The target was a DNA-binding transcriptional regulator of the ArsR family, from Pseudomonadota.

Target sequence: MTSDGLLQHLPAQALEHIASYFRTLSETTRLRILNVLRAGPCSVGEIAEKVESSPANVSRHLLLLAQQGLVTRESRGNSVFYSVADPSIFALCDLVCNQVAQRWEAHDSQREAFDQARKQAKKRG

Starting minibinder: SLLSIKEQFKEVEKEAKKAFKKVEKKLKGEDRKELKQKYQNFLVFILMLEFLVENFDNLSEEEKEKQFEKYSKYIFDNFKEQLEKIEKKAKKRQ

Predicted structure:
């Protein structure tokens, strides 16, 4: 007796959610915003300063992030603050960043090996 | 030694479903809807983790298994915290 649980509907619905999250994350400014919020809640003005963008542009990106449930909005007196809704997103970001760093390190190592071989060939000299 | 990524996925999914069902039966209305949303988000994050780890072709299978273990535990722990917060919020209304 399968319940009407989430697993029975997951392949189609999960793929839709995954595509939506990747679409939202495939924008440099939104990634910078998430990185700023990783350290704690911030006002729109603080975020705009740190990502070097206008408050209007930052607000637009924050709305898109909030629509996906990646950030939450909170009023504190006369100010609005944003924070990360679910820090699980950083597990994925860290994984991708580590992968990119490893690929770049491998390229540097291959280049060093090539340069050393070239120097040995030139040694009669 | 580590379980395969497929086995780890099944184990994390099973434990998350248990935790979800335990709290779901205590909730009604908007709190239950919020709980279901958190469970859906958890499943999306675990699926994204699996897709990313399996598609990194410069990692050994052992390294993929370690990465999945590390990040799936982090995602699962965040999910459990969210369930506890919803449950505590619902009890305060009683």
């Amino acid at each position: 007796m399968t319940s009407d649980g989430l697993l029975q509907h997951l392949p189609a619905q999960a793929l839709e959610h995954i595509a939506s999250y990747f679409r939202t994350l495939s924008e440099t400014t939104r990634l910078r915003i998430l990185n700023v919020l990783r350290a704690g809640p911030c006002s729109v003005g603080e975020i705009a300063e740190k990502v070097e963008s206008s408050p209007a542009n930052v607000s637009r990106h924050l709305l898109l992030l909030a629509q996906q449930g990646l950030v939450t909005r909170e009023s504190r007196g006369n100010s609005v603050f944003y924070s990360v809704a679910d820090p699980s997103i950083f597990a994925l970001c860290d994984l991708v960043c580590n992968q990119v760093a490893q690929r770049w390190e491998a390229h540097d190592s291959q280049r060093e090996a090539f340069d050393q071989a070239r120097k040995q060939a030139k040694k009669r000299g | 030694s580590l379980l395969s990524i497929k086995e780890q996925f099944k184990e994390v999914e099973k434990e998350a479903k248990k935790a979800f069902k335990k709290v779901e039966k205590k909730l009604k209305g908007e709190d239950r809807k919020e709980l279901k949303q958190k469970y859906q988000n958890f499943l999306v994050f675990i699926l994204m983790l699996e897709f990313l780890v399996e598609n990194f072709d410069n990692l050994s299978e052992e390294e993929k298994e370690k990465q999945f273990e590390k990040y799936s535990k982090y995602i699962f722990d965040n999910f459990k915290e969210q369930l506890e917060k919803i449950e505590k919020k619902a009890k305060k209304r009683q």

Every structure, and every gain, loss or tie in binding, was computed rather than measured.

The first variant carried D57K and N58D in a binder loop, where Asp57 had formed a salt bridge with target Arg103 and Asn58 a hydrogen bond to target Gln99. It was predicted to bind more loosely than its parent, the starting design. No reliable complex emerged, but a lysine facing Arg103 may have introduced repulsion.

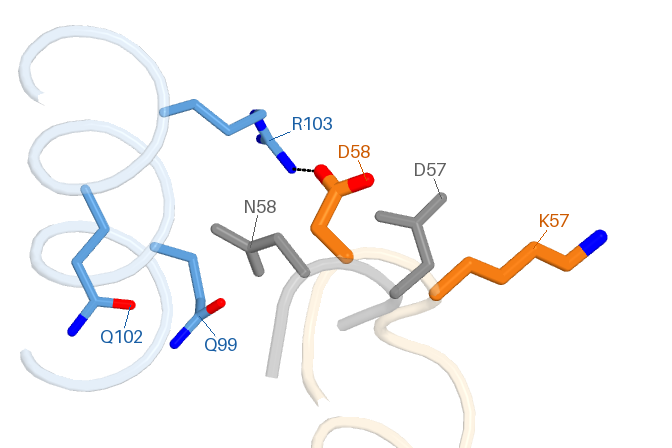
D57K and N58D near target Gln99 and Arg103, with old side chains gray, new ones orange and target residues blue. Only one of the repeated predictions is pictured each time, with dashes for its possible hydrogen bonds; the description keeps to bonds found in a majority of the models.

I75M and N78W altered binder helix 3, where Ile75 had rested on target Ser88 and Ala91, and Asn78 had hydrogen-bonded to Ser88. The pair hurt predicted binding. The binder's placement became uncertain, perhaps because these larger side chains crowded a close-fitting surface.

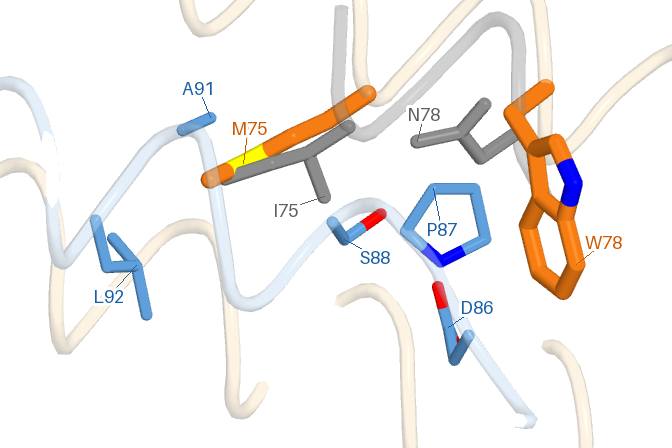
I75M and N78W beside target Pro87, Ser88 and Ala91.

K21E changed a helix 1 lysine with no lasting target contact, while F45M replaced a helix 2 ring lying against target Asp86, Ser88, Ile89 and Leu92. The mutant looked like a step backward in the prediction. It had no dependable pose; flexible methionine may have filled that site less well than a flat ring.

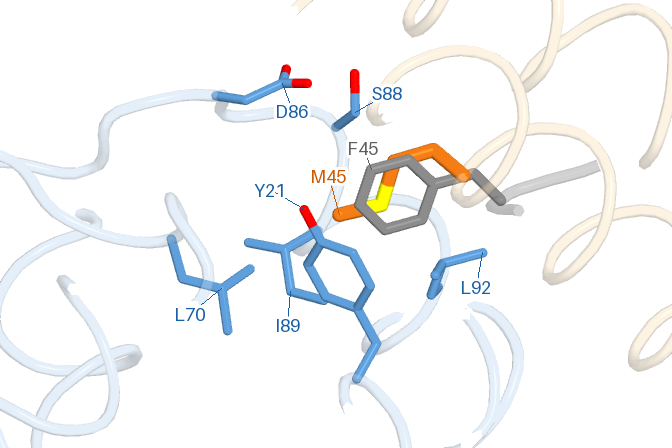
F45M among target Asp86, Ser88, Ile89 and Leu92.

The next variant combined K21R, L52R, V53A and Y71Q. Binder Leu52 had touched target Phe22, Leu92, Leu95 and Val96; Val53 had touched Leu95; and Tyr71 had covered Ala91, Asp94 and Leu95. The result was a predicted loss of binding. Without a trustworthy structure the cause was uncertain, though burying arginine among hydrophobic residues would be costly.

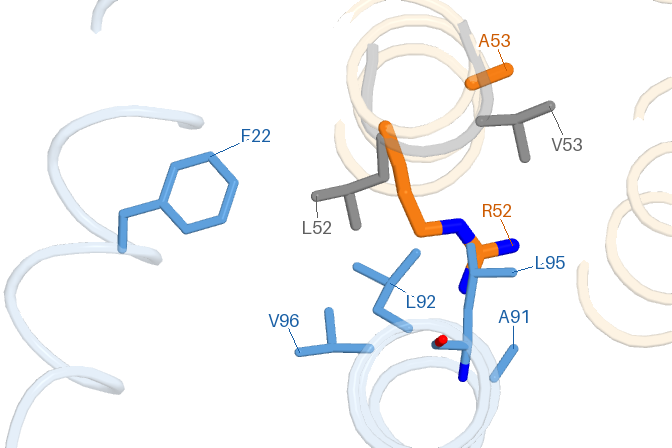
L52R and V53A, overlaid on the parent's pose, near target Phe22, Leu92, Leu95 and Val96.

K21Y and K36V replaced binder lysines in helices 1 and 2, neither in steady contact with the target. Between parent and variant, neither emerged as the better predicted binder. The new residues also stayed clear of the target, which probably explained the tie.

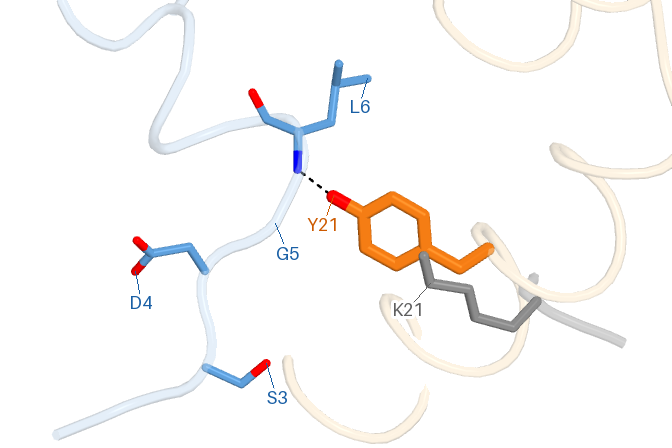
K21Y with target residues Ser3 to Leu6.

E13L, L47I, F56Q and Y74T came together. Binder Glu13 had lacked a steady partner, Leu47 had touched target Leu10, and Phe56 had lain on Leu95, Val96 and Gln99. Binder Tyr74 had covered target Pro87, Ser88 and Ala91, hydrogen-bonding to the Pro87 backbone. The set was computed to be neutral. Binder Ile47 reached target Ile18, Gln56 hydrogen-bonded to Gln99, and Thr74 only grazed Ala91. The new contacts may have offset the lost aromatic packing.

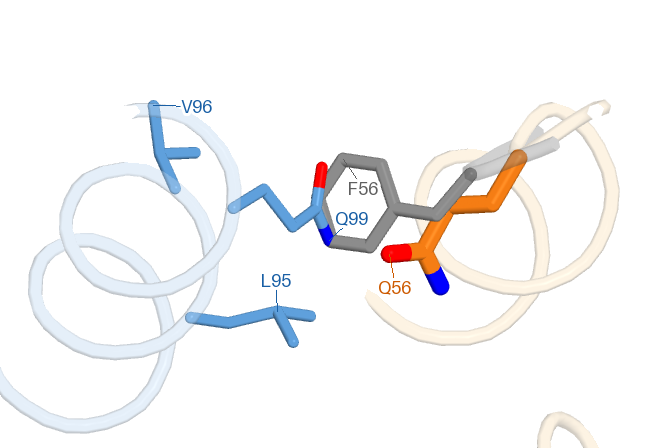
F56Q beside target Leu95, Val96 and Gln99.

F51Y added a hydroxyl to a helix 2 ring without a steady target partner, and D57N removed the charge paired with target Arg103. Predicted binding was on par with the parent's. Binder Tyr51 met target Leu7, while the salt bridge and the hydrogen bond from binder Tyr74 disappeared, suggesting that neither was essential.

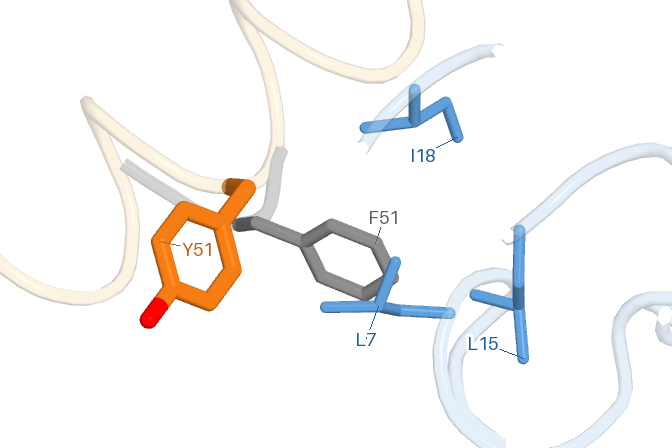
F51Y near target Leu7, Leu15 and Ile18.

F45Q again removed the binder ring beside target Ile89 and Leu92, and Q67E charged a helix 3 residue touching target Leu95. These mutations harmed predicted binding. No convincing pose was found, but both put more polar groups against hydrophobic surface, a plausible penalty.

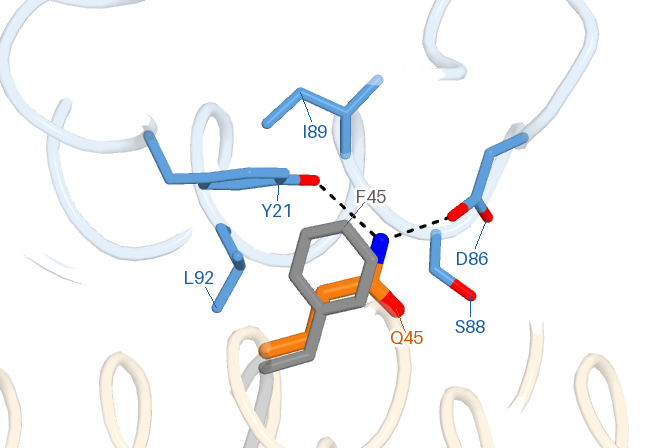
F45Q near target Asp86, Ser88, Ile89 and Leu92.

L43V and L49H lay in helix 2, where Leu43 had made no steady target contact and Leu49 had only brushed target Leu92 and Leu95. In the model, this looked like a setback. The complex was poorly defined, and such sparse original contacts did not explain why; the leucines may have supported the binder's own fold.

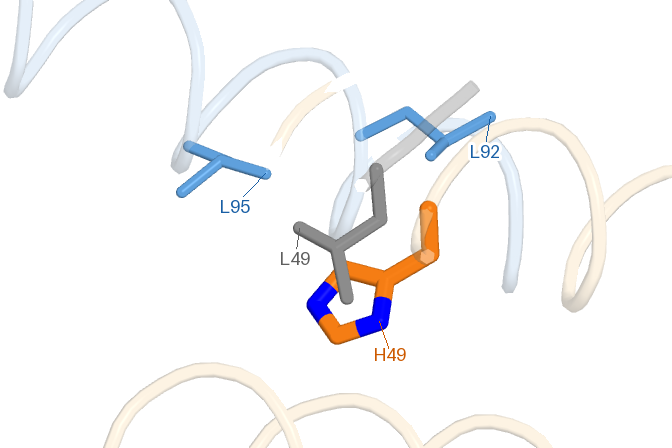
L49H beside target Leu92 and Leu95.

M48W, L49V, N58Y and I75L were tried together. Binder Met48 had nestled among target Ile18, Tyr21, Phe22 and Leu92, while the other positions had bordered Leu92 and Leu95, Gln99, and Ser88 and Ala91, respectively. Taking on all four brought a predicted loss of binding. No pose was reliable; tryptophan may have been too bulky for the methionine's pocket.

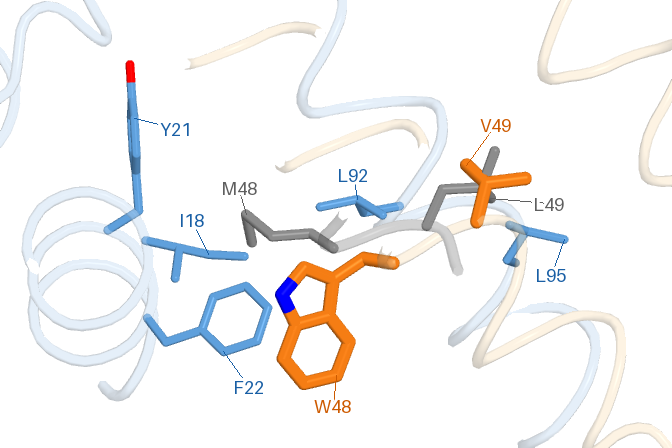
M48W and L49V among target Ile18, Tyr21, Phe22, Leu92 and Leu95.

F9I changed a helix 1 residue with no steady target contact, and N78I replaced the asparagine hydrogen-bonded to target Ser88. Of parent and variant, the variant was by far the better predicted binder, and it became the parent. Binder Ile9 met target Leu6, and Ile78 settled on Pro87 and Ser88, although binder Tyr74 lost its hold on Pro87. Compact hydrophobic side chains apparently suited both sites, but their contributions were not separated.

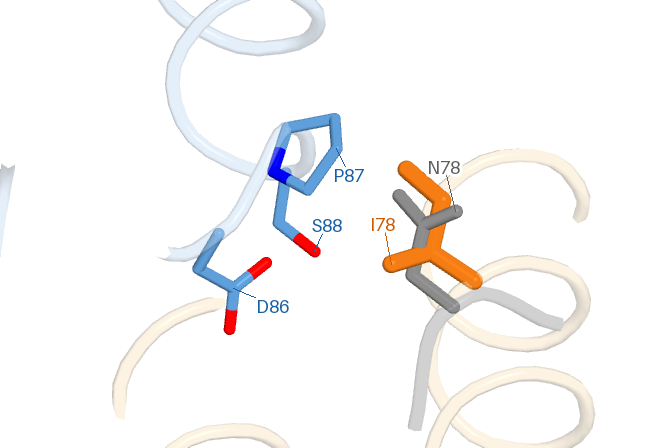
N78I beside target Asp86, Pro87 and Ser88.

V44M and F51I followed in helix 2. In the new parent, Val44 had touched target Ile18 and Tyr21, and Phe51 had touched Leu15 and Ile18. The pair was a predicted upgrade and was carried forward. Binder Met44 merely skimmed target Ile18, and Ile51 had no steady partner, so the contacts did not account for the gain.

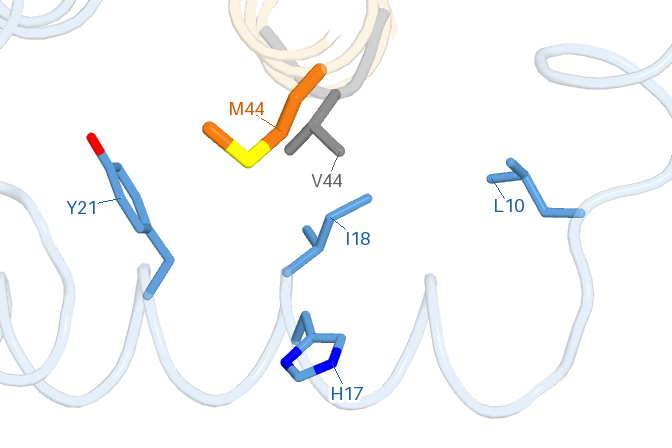
V44M near target Leu10, His17, Ile18 and Tyr21.

E13D shortened a binder side chain now resting on target Leu7, while N41Y enlarged a helix 2 residue grazing target Asp86. The variant was predicted to bind less tightly than the parent. Binder Asp13 only brushed target Gly5 and Leu6, and Tyr41 brushed Gln68 and Asp86. These faint contacts left the cause unclear.

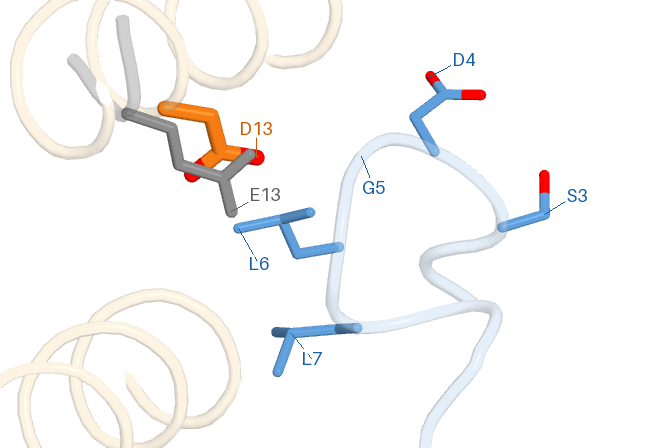
E13D beside target residues Ser3 to Leu7.

E13R, L47N, L49F and Q67E were then combined. Binder Glu13 had touched target Leu7, Leu47 had touched Leu7 and Ile18, Leu49 had touched Leu92, and Gln67 had touched Leu95. The combination hurt predicted binding severely. Binder Arg13 lost contact, Asn47 shifted to target Leu10, and Glu67 barely reached Leu95. Binder Phe49 spread over target Ala91, Leu92 and Leu95, while binder Phe56, Leu59 and Ile75 each lost packing. Polar groups beside hydrophobic surface, or crowding by the new ring, may have unseated the helices.

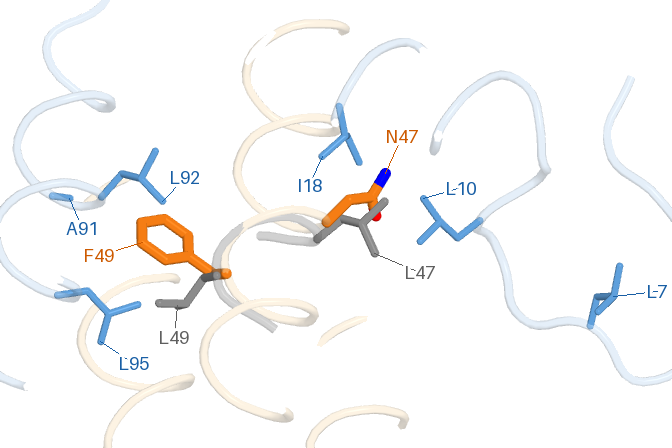
L47N and L49F with target Leu7, Leu10, Ile18, Ala91, Leu92 and Leu95.

K10M and E13S altered helix 1, where Lys10 had grazed target Asp4 and Glu13 had rested on Leu7. The predicted outcome looked like a wash. Neither new residue held a target contact, suggesting that the original ones contributed little.

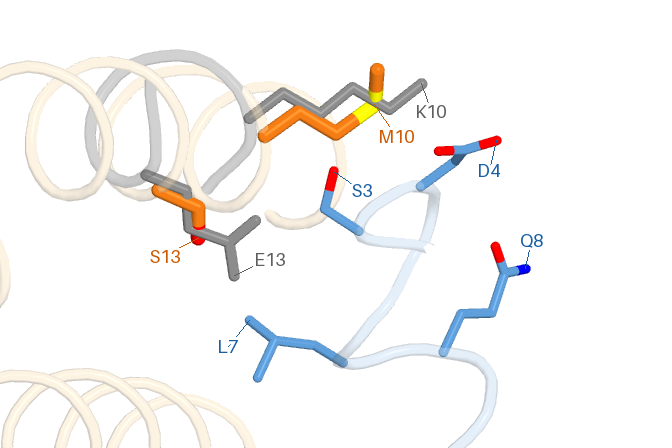
K10M and E13S near target Asp4 and Leu7.

Another variant carried K6E, L47A, N55S and N58D. Binder Lys6 and Asn55 had lacked steady partners, Leu47 had touched target Leu7 and Ile18, and Asn58 had skimmed Gln99 and Arg103. The result was a predicted improvement, and all four were kept. Binder Ala47 met target Leu6, Ile51 gained Phe22, and Asp58 lightly touched Arg103. Binder Glu6 lay against target Asp4 despite their like charges. The small alanine may have let the target's N-terminal segment settle closer, though no mutation could be credited alone.

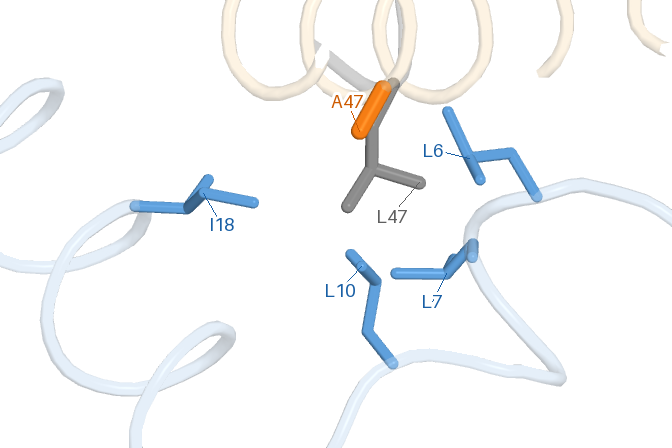
L47A among target Leu6, Leu7, Leu10 and Ile18.

This variant was the best overall, with a confidently modelled interface and far better predicted binding than the start. It carried K6E, F9I, V44M, L47A, F51I, N55S, N58D and N78I.

Final sequence: SLLSIEEQIKEVEKEAKKAFKKVEKKLKGEDRKELKQKYQNFLMFIAMLEILVESFDDLSEEEKEKQFEKYSKYIFDIFKEQLEKIEKKAKKRQ

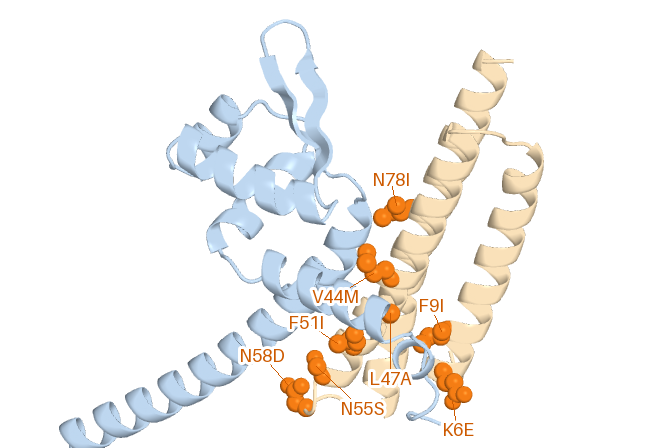
The final complex, with the target pale blue, the binder pale orange and side chains differing from the start as orange spheres.

The predictions favored a hydrophobic binder face centered on Phe45, Met48 and Leu52, covering target Ile18, Tyr21, Phe22, Ile89, Leu92 and Val96. Binder Leu49, Val53, Gln67, Tyr71 and Ile75 extended this cover across target Ser88, Ala91, Leu92 and Leu95. Every variant altering any of these positions fared worse, though always with other mutations present.

At the edges, the predictions favored compact nonpolar side chains: binder Ile78 on target Pro87 and Ser88, Ile9 and Ala47 on Leu6, and Ile51 on Leu7 and Phe22. The final model also had hydrogen bonds from binder Glu50 to the backbone of target Leu6 and Leu7, from Tyr71 to Asn98, and from Gln82 to Asp86, all untested in isolation. The salt bridge to target Arg103 appeared dispensable. The changes to avoid, as far as these combined mutations could show, were added charge or polarity against the hydrophobic patch, tryptophan at binder positions 48 or 78, and a positive charge facing target Arg103.